Side-chain substitutions in a minibinder against a bacterial integron gene cassette protein

The starting design is a 77-residue minibinder that lies against the strands of its target, a bacterial integron gene cassette protein. All the structures and binding effects here come from computation, and none has been measured.

Target sequence: MESIFLIIKITNYNYSQYDFHPSYPGDGWELRGSHCGSGTKREFHSAHTTKEEAELELSGLWYAVIKKNADPDDPYSPVCYHEDSGYIILELQKGTEMFKIEY

Starting design: SLYDDNSMVKKVVLKYGKDGKLYVNVYEVDKNGNSTFLEEKDLSNSMSFDENDDGSVTVTITVDFDGHPIIFVYIVQ

Co-folded model of the target and the binder:
């Protein structure tokens, strides 16, 4: 049975909302986190005849990470957004479908 | 019956092109079983991917024929 090899991009993301609040007692601010969310997005990248072709294409694709800090001027502030993305190969068996359209 | 006088039978065959896109070939099938090529459709923007509770992935591919959607569903480990 023949197969089709798909490359899919998978992106995992998460985020937290951080707000600055007045520090008491004192004149400073403190950072407080209050909200978290996350998700996964899957997207078609390419289709290939053989596993070897898909693996060759995959070898040129890069895992990526994006981070954003709650205070962009302070690299030690908490991370408020994190995203990683990578690629996987899915194997689908070729299919033939028969159907009837009535007009 | 698939082959009555007031209906049209389509055969849809998945394939791919050298450009890395996913395609389908569409054929018309007459009452004698003869296939005639009609068109090639690009499905690259017609796919969705959902992870199931067990970690498998459901791949859904939709092909539209004059308002009649045909859906290919694959469950992949």
């Amino acid at each position: 049975m023949e197969s089709i090899f798909l490359i899919i991009k998978i992106t995992n993301y998460n985020y937290s909302q951080y707000d600055f609040h007045p520090s008491y007692p004192g004149d400073g601010w403190e950072l407080r986190g209050s909200h978290c969310g996350s998700g996964t997005k899957r997207e078609f990248h390419s289709a290939h005849t053989t596993k070897e072709e898909a693996e060759l294409e995959l070898s040129g694709l890069w895992y990526a990470v994006i981070k954003k800090n709650a205070d962009p001027d302070d690299p030690y502030s908490p991370v408020c957004y994190h995203e990683d993305s990578g690629y996987i190969i899915l194997e689908l068996q070729k299919g033939t479908e028969m159907f009837k359209i009535e007009y | 019956s698939l082959y009555d006088d007031n209906s049209m039978v389509k055969k849809v065959v998945l394939k791919y092109g050298k450009d890395g896109k996913l395609y389908v070939n569409v054929y018309e099938v007459d009452k004698n079983g003869n296939s005639t090529f009609l068109e090639e459709k690009d499905l690259s923007n017609s796919m969705s991917f959902d992870e199931n509770d067990d970690g498998s992935v459901t791949v859904t591919i939709t092909v539209d024929f004059d308002g009649h959607p045909i859906i290919f569903v694959y469950i992949v480990q």

The binder's first strand pairs with the target's last, with backbone hydrogen bonds from binder Met8, Lys10 and Val12 to target Ile101, Phe99 and Glu97, respectively. Binder Gly20 makes another to target Ala47. Later binder strands cover target Phe44, Leu90 and Leu92, while binder Asp4 and Glu51 form salt bridges with target Lys100 and Arg42. Each design is made from, and compared with, the best so far, called the parent sequence. All substitutions are in the binder.

1. Ile70→Leu is predicted to be neutral. Ile70, on strand 6, rests against target Phe99. Leucine has the same size and a similar hydrophobic character, so it could plausibly do the same job, but there is no reliable pose to confirm this.

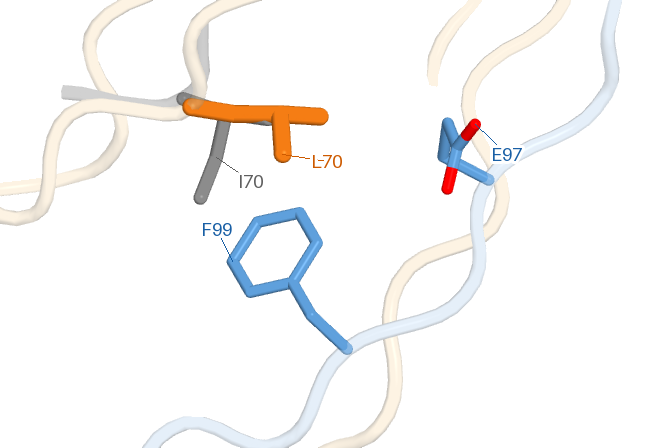
Ile70→Leu beside target Glu97 and Phe99, with the old side chain in gray, the new one in orange and target residues in blue. Each close-up shows one of several predicted models, with close polar atoms joined by dashes; some don't hold up in repeat predictions, and the text doesn't count them.

2. Met8→Trp comes out level in the prediction. Met8 bonds to target Ile101 through its backbone and leans on target Tyr103. The tryptophan's placement is uncertain, and the larger ring brings no evident advantage.

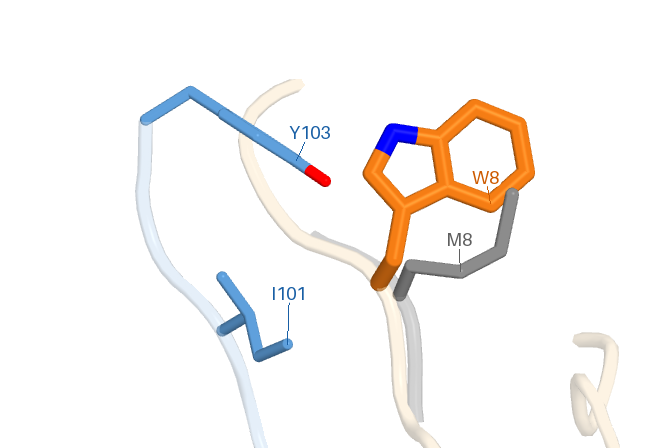
Met8→Trp with target Ile101 and Tyr103.

3. Asp4→Thr is neither favored nor disfavored by the calculation. The salt bridge from this loop to target Lys100 gives way to a glancing contact, which suggests that the charge pair contributes little.

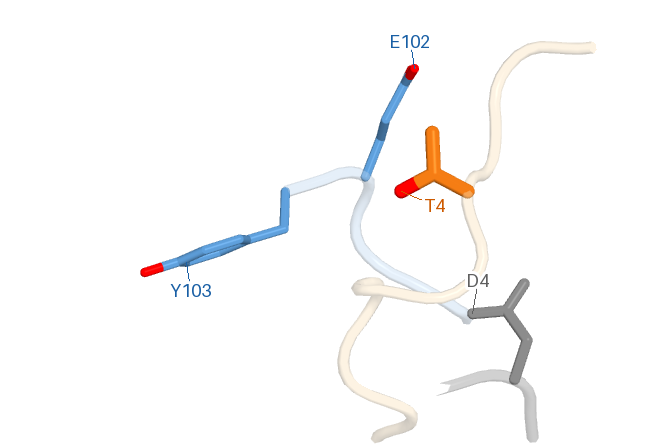
Asp4→Thr near target Glu102 and Tyr103, with the old binder overlaid on the new pose.

4. Val9→Ile + Tyr16→Phe is predicted to be neutral. Both sit on strand 1, where Val9 only grazes target Met98, Phe99 and Lys100. Tyr16 lies against target His48 and Thr49 and hydrogen-bonds to the latter. Phenylalanine lacks the hydroxyl, so that group may be dispensable, although the variant has no dependable pose.

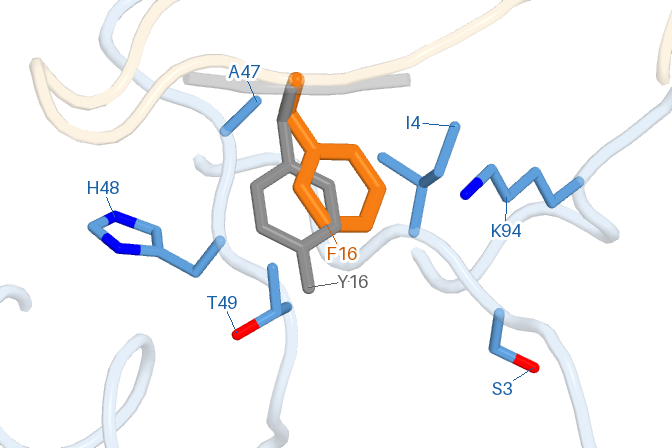
Tyr16→Phe among target Ile4, Ala47, His48, Thr49 and Lys94.

5. Val13→His + Ser44→Met comes out behind in the prediction and is dropped. Val13 on strand 1 contacts target Thr96, and Ser44 in a loop contacts target Phe44. Losing a good strand former or crowding the loop could explain the result, but the new geometry is unresolved and neither substitution can be blamed alone.

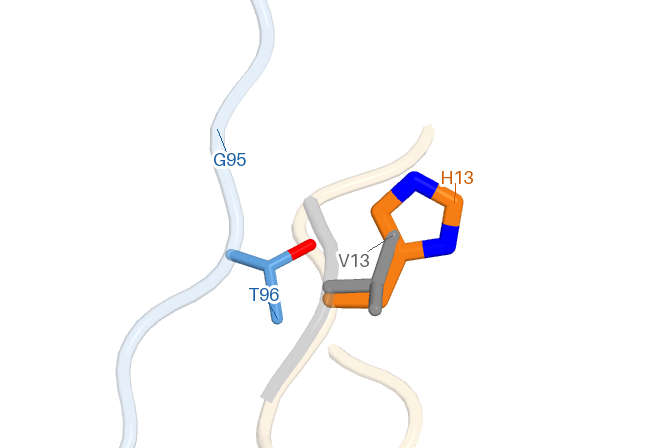
Val13→His next to target Gly95 and Thr96.

6. Ser1→Lys + Ser7→Lys leaves the prediction about where it was. The Ser1 backbone hydrogen-bonds to target Lys100, and Ser7 sits against the same residue. Extra positive charge there might be expected to repel, but no penalty is apparent, and the new lysines cannot be placed with confidence. The starting design remains the parent sequence.

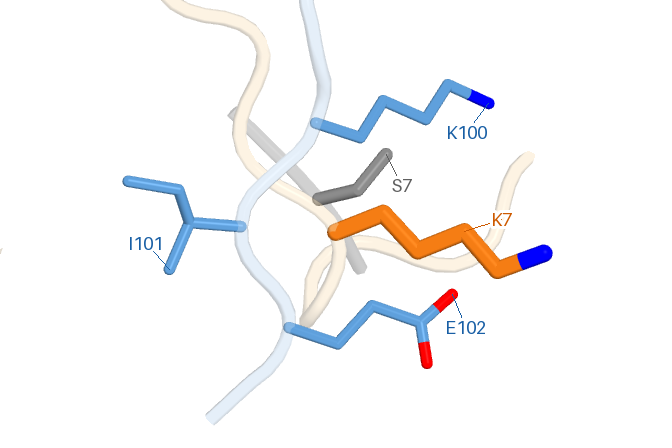
Ser7→Lys with target Lys100, Ile101 and Glu102.

7. Lys10→Val is predicted to improve binding. Both residues make the backbone hydrogen bond to target Phe99 and pack against target Phe99 and Ile101, so the contacts alone do not explain the gain. A reasonable inference is that β-branched valine steadies the pairing strand and suits these nonpolar neighbors better than a flexible, charged side chain. Val10 enters the parent sequence.

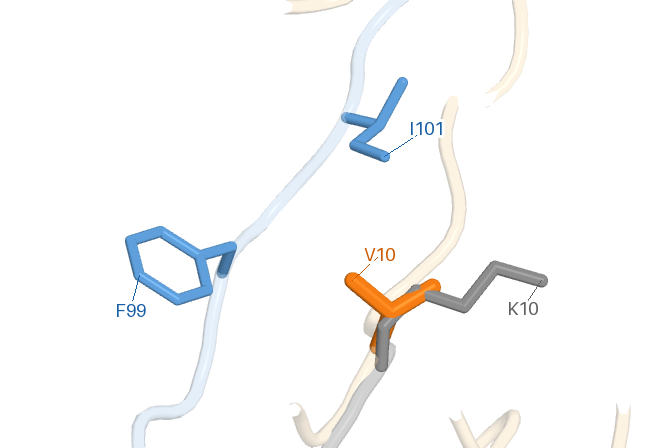
Lys10→Val beside target Phe99 and Ile101.

8. Gly20→Ile is strongly disfavored by the calculation. Gly20, on strand 2, comes close enough to target Ala47 for their backbones to hydrogen-bond. No trustworthy pose emerges with isoleucine. Its bulk may block that approach, or the backbone may need a conformation that only glycine adopts easily.

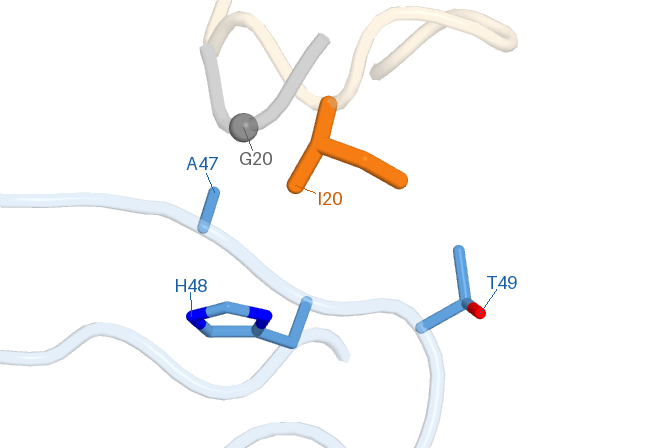
Gly20→Ile with target Ala47, His48 and Thr49.

9. Phe49→Asn is predicted to be highly deleterious. From strand 4, Phe49 reaches across target Leu6, Ile8, Arg42, Glu43, Phe44 and Leu90, a largely hydrophobic patch spanning several strands. The variant's pose is uncertain, but a small polar amide is unlikely to cover this surface as the ring does. Phe49 stays.

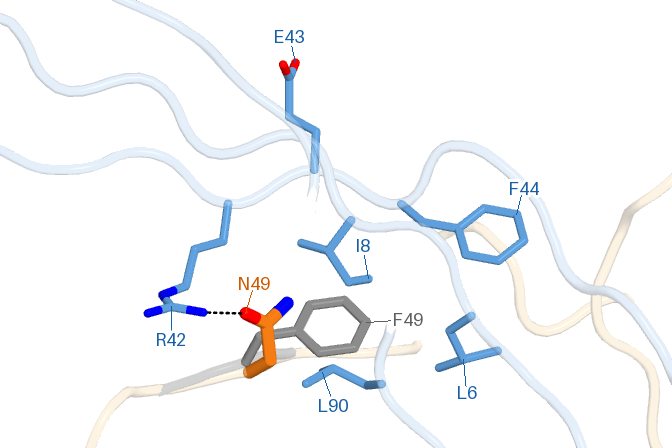
Phe49→Asn among target Leu6, Ile8, Arg42, Glu43, Phe44 and Leu90.

10. Tyr74→His comes out even with the parent sequence in the prediction. On strand 6, either ring rests on target Leu92. Elsewhere, binder Val59 loses its contact with that leucine, while binder Asp66 and Val76 gain packing against target Tyr103 and Glu91. These shifts may offset one another, and tyrosine is retained.

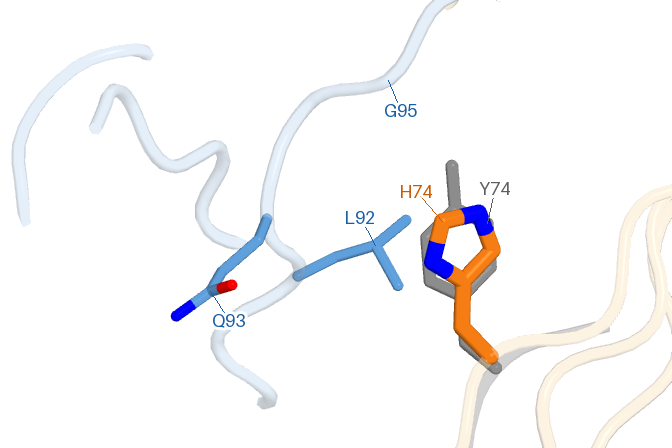
Tyr74→His near target Leu92, Gln93 and Gly95.

11. Tyr16→Ala is strongly favored by the calculation. In the parent sequence the tyrosine contacts target Ile4, Thr49 and Lys94, whereas alanine settles against target Ala47 and His48. Other binder residues adjust too: Leu14 trades target Ile4 for Gly95, Leu22 reaches target Phe44, and Tyr74 gains a hydrogen bond to the target Lys94 backbone. The ring may have been holding the surfaces apart, which would also fit the neutral result with phenylalanine in design 4. Ala16 is carried forward with Val10.

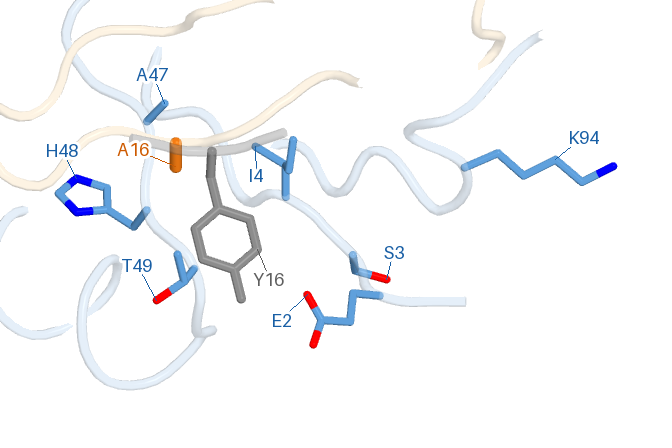
Tyr16→Ala among target Ile4, Ala47, His48, Thr49 and Lys94.

12. Leu14→Glu + Tyr74→Gln is predicted to be neutral and is not kept. On strand 1, Glu14 gives up leucine's packing against target Gly95 but still hydrogen-bonds to its backbone. Gln74 keeps target Leu92 and moves its other packing and its hydrogen bond from target Lys94 to Gln93. Binder Asp5 replaces Asp4 in the salt bridge to target Lys100, binder Leu2 and Val9 pick up target Tyr103 and Met98, and binder Phe72 loses target Glu97. Polar residues seem acceptable beside this target loop, perhaps because its backbone offers them partners.

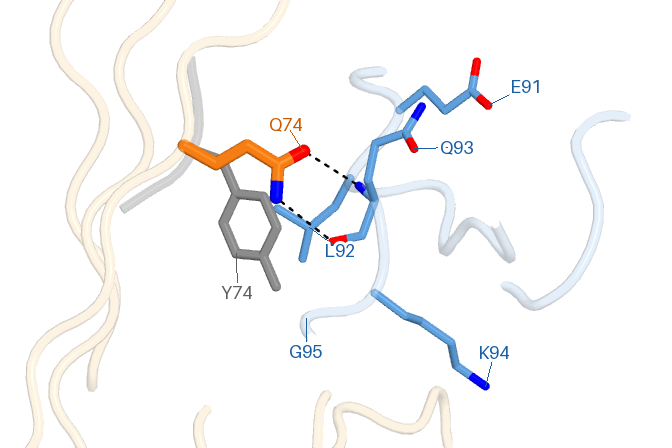
Tyr74→Gln alongside target Glu91 through Gly95.

13. Asp4→Gly + Asp66→Gly makes little difference to the prediction. These loop aspartates provide a salt bridge to target Lys100 and a hydrogen bond to target Tyr103, respectively, and neither glycine holds a lasting contact. As in design 3, such peripheral polar interactions appear expendable. The parent sequence is unchanged.

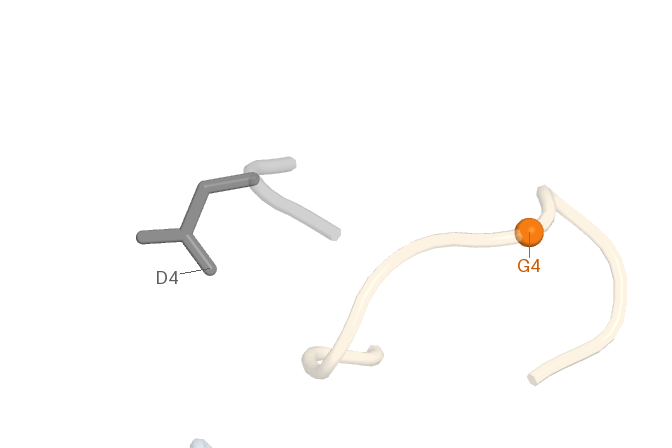
Asp4→Gly with the old binder overlaid on the new pose and no target residue near enough to draw.

14. Val57→Ile + Ile70→Leu comes out ahead in the prediction. The partners stay the same, target Leu90 for position 57 on strand 5 and target Phe99 for position 70, while the binder's Asp4 salt bridge is lost. The extra carbon of Ile57 may fill space against Leu90. Leu70 alone is neutral in design 1, but that is on a different parent sequence, so the credit belongs to the pair. Both are carried forward.

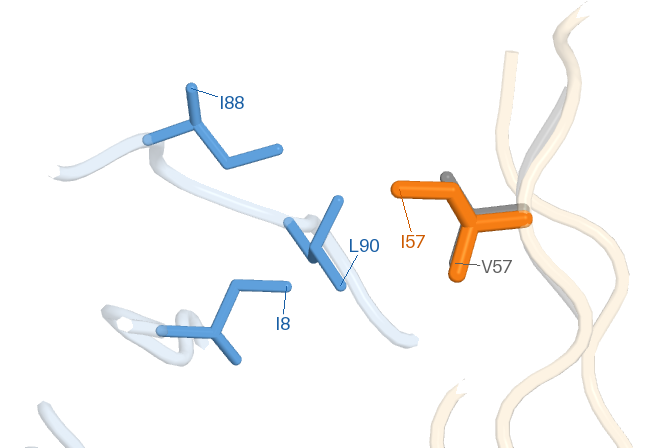
Val57→Ile with target Ile8, Ile88 and Leu90.

15. Tyr74→His, now on the updated parent sequence, is predicted to be neutral. Histidine preserves both the contact with target Leu92 and the hydrogen bond to the target Lys94 backbone, which probably explains the tie. Binder Leu2, Asp5 and Val12 add contacts with target Tyr103, Lys100 and Glu97 without a clear benefit, and Tyr74 stays.

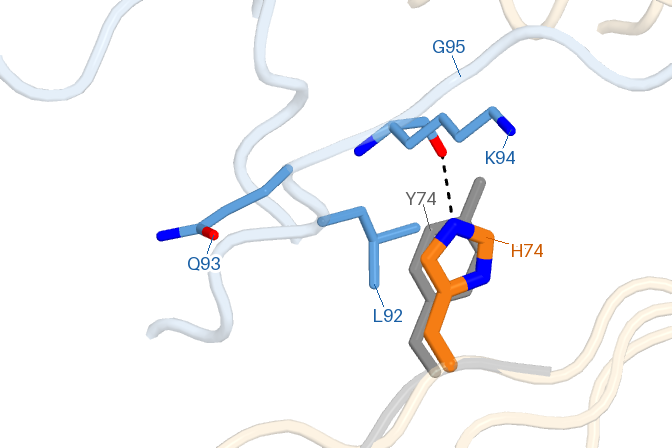
Tyr74→His alongside target Leu92 through Gly95.

16. Phe72→Met is neither favored nor disfavored by the calculation. Both side chains reach from strand 6 to target Glu97, so an aromatic ring seems unnecessary here. Binder Val12 gains packing against that glutamate, while binder Val10 loses its packing against target Phe99. The substitution is not kept.

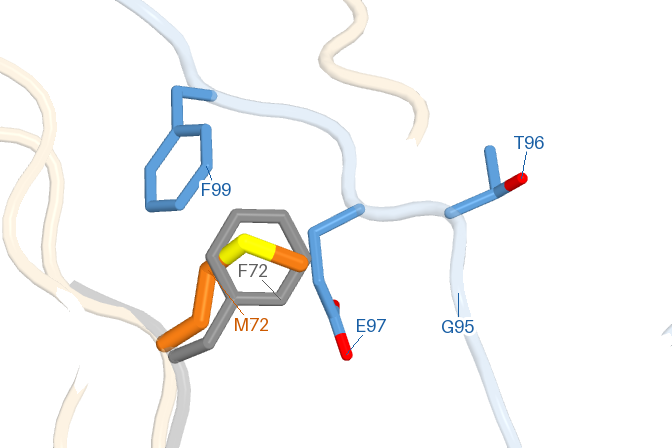
Phe72→Met near target Gly95, Thr96, Glu97 and Phe99.

The best overall is design 14, which carries Lys10→Val + Tyr16→Ala + Val57→Ile + Ile70→Leu. It comes out far ahead of the starting design in the prediction, with a confidently modelled interface.

Final sequence: SLYDDNSMVVKVVLKAGKDGKLYVNVYEVDKNGNSTFLEEKDLSNSMSFDENDDGSITVTITVDFDGHPLIFVYIVQ

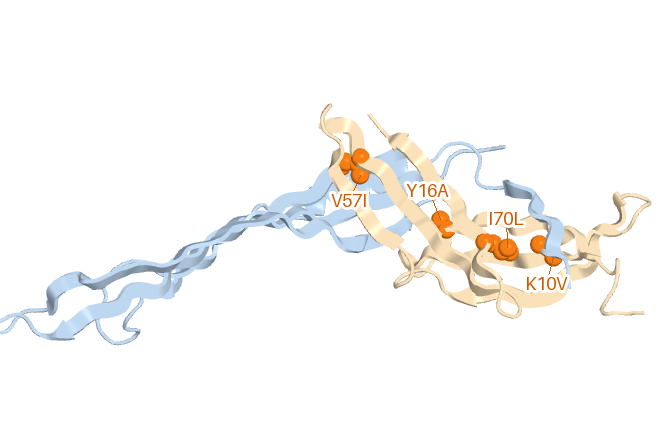
The whole final complex, with the target in pale blue, the binder in pale orange and the side chains that differ from the start as orange spheres.

Against this target, the predictions favor a binder that pairs a strand with the target's C-terminal stretch and covers the neighboring hydrophobic surface. In the final model, the backbones of binder residues 6, 8, 10, 12 and 14 bond to target Tyr103, Ile101, Phe99, Glu97 and Gly95, and valine is preferred to lysine at position 10. Near target Ala47 and His48, the calculation favors small binder residues, namely Ala16 and Gly20. It also favors binder Phe49 on the patch around target Ile8, Phe44 and Leu90, and the aliphatic pair Ile57 and Leu70 against target Leu90 and Phe99.

The main things to avoid, by these predictions, are bulk at binder positions 16 and 20 and a small polar residue at 49. His13 combined with Met44 is also disfavored. The substitutions tried at binder positions 1, 4, 7, 8, 9, 14, 66, 72 and 74 leave predicted binding about the same, so those look like the places with the most freedom.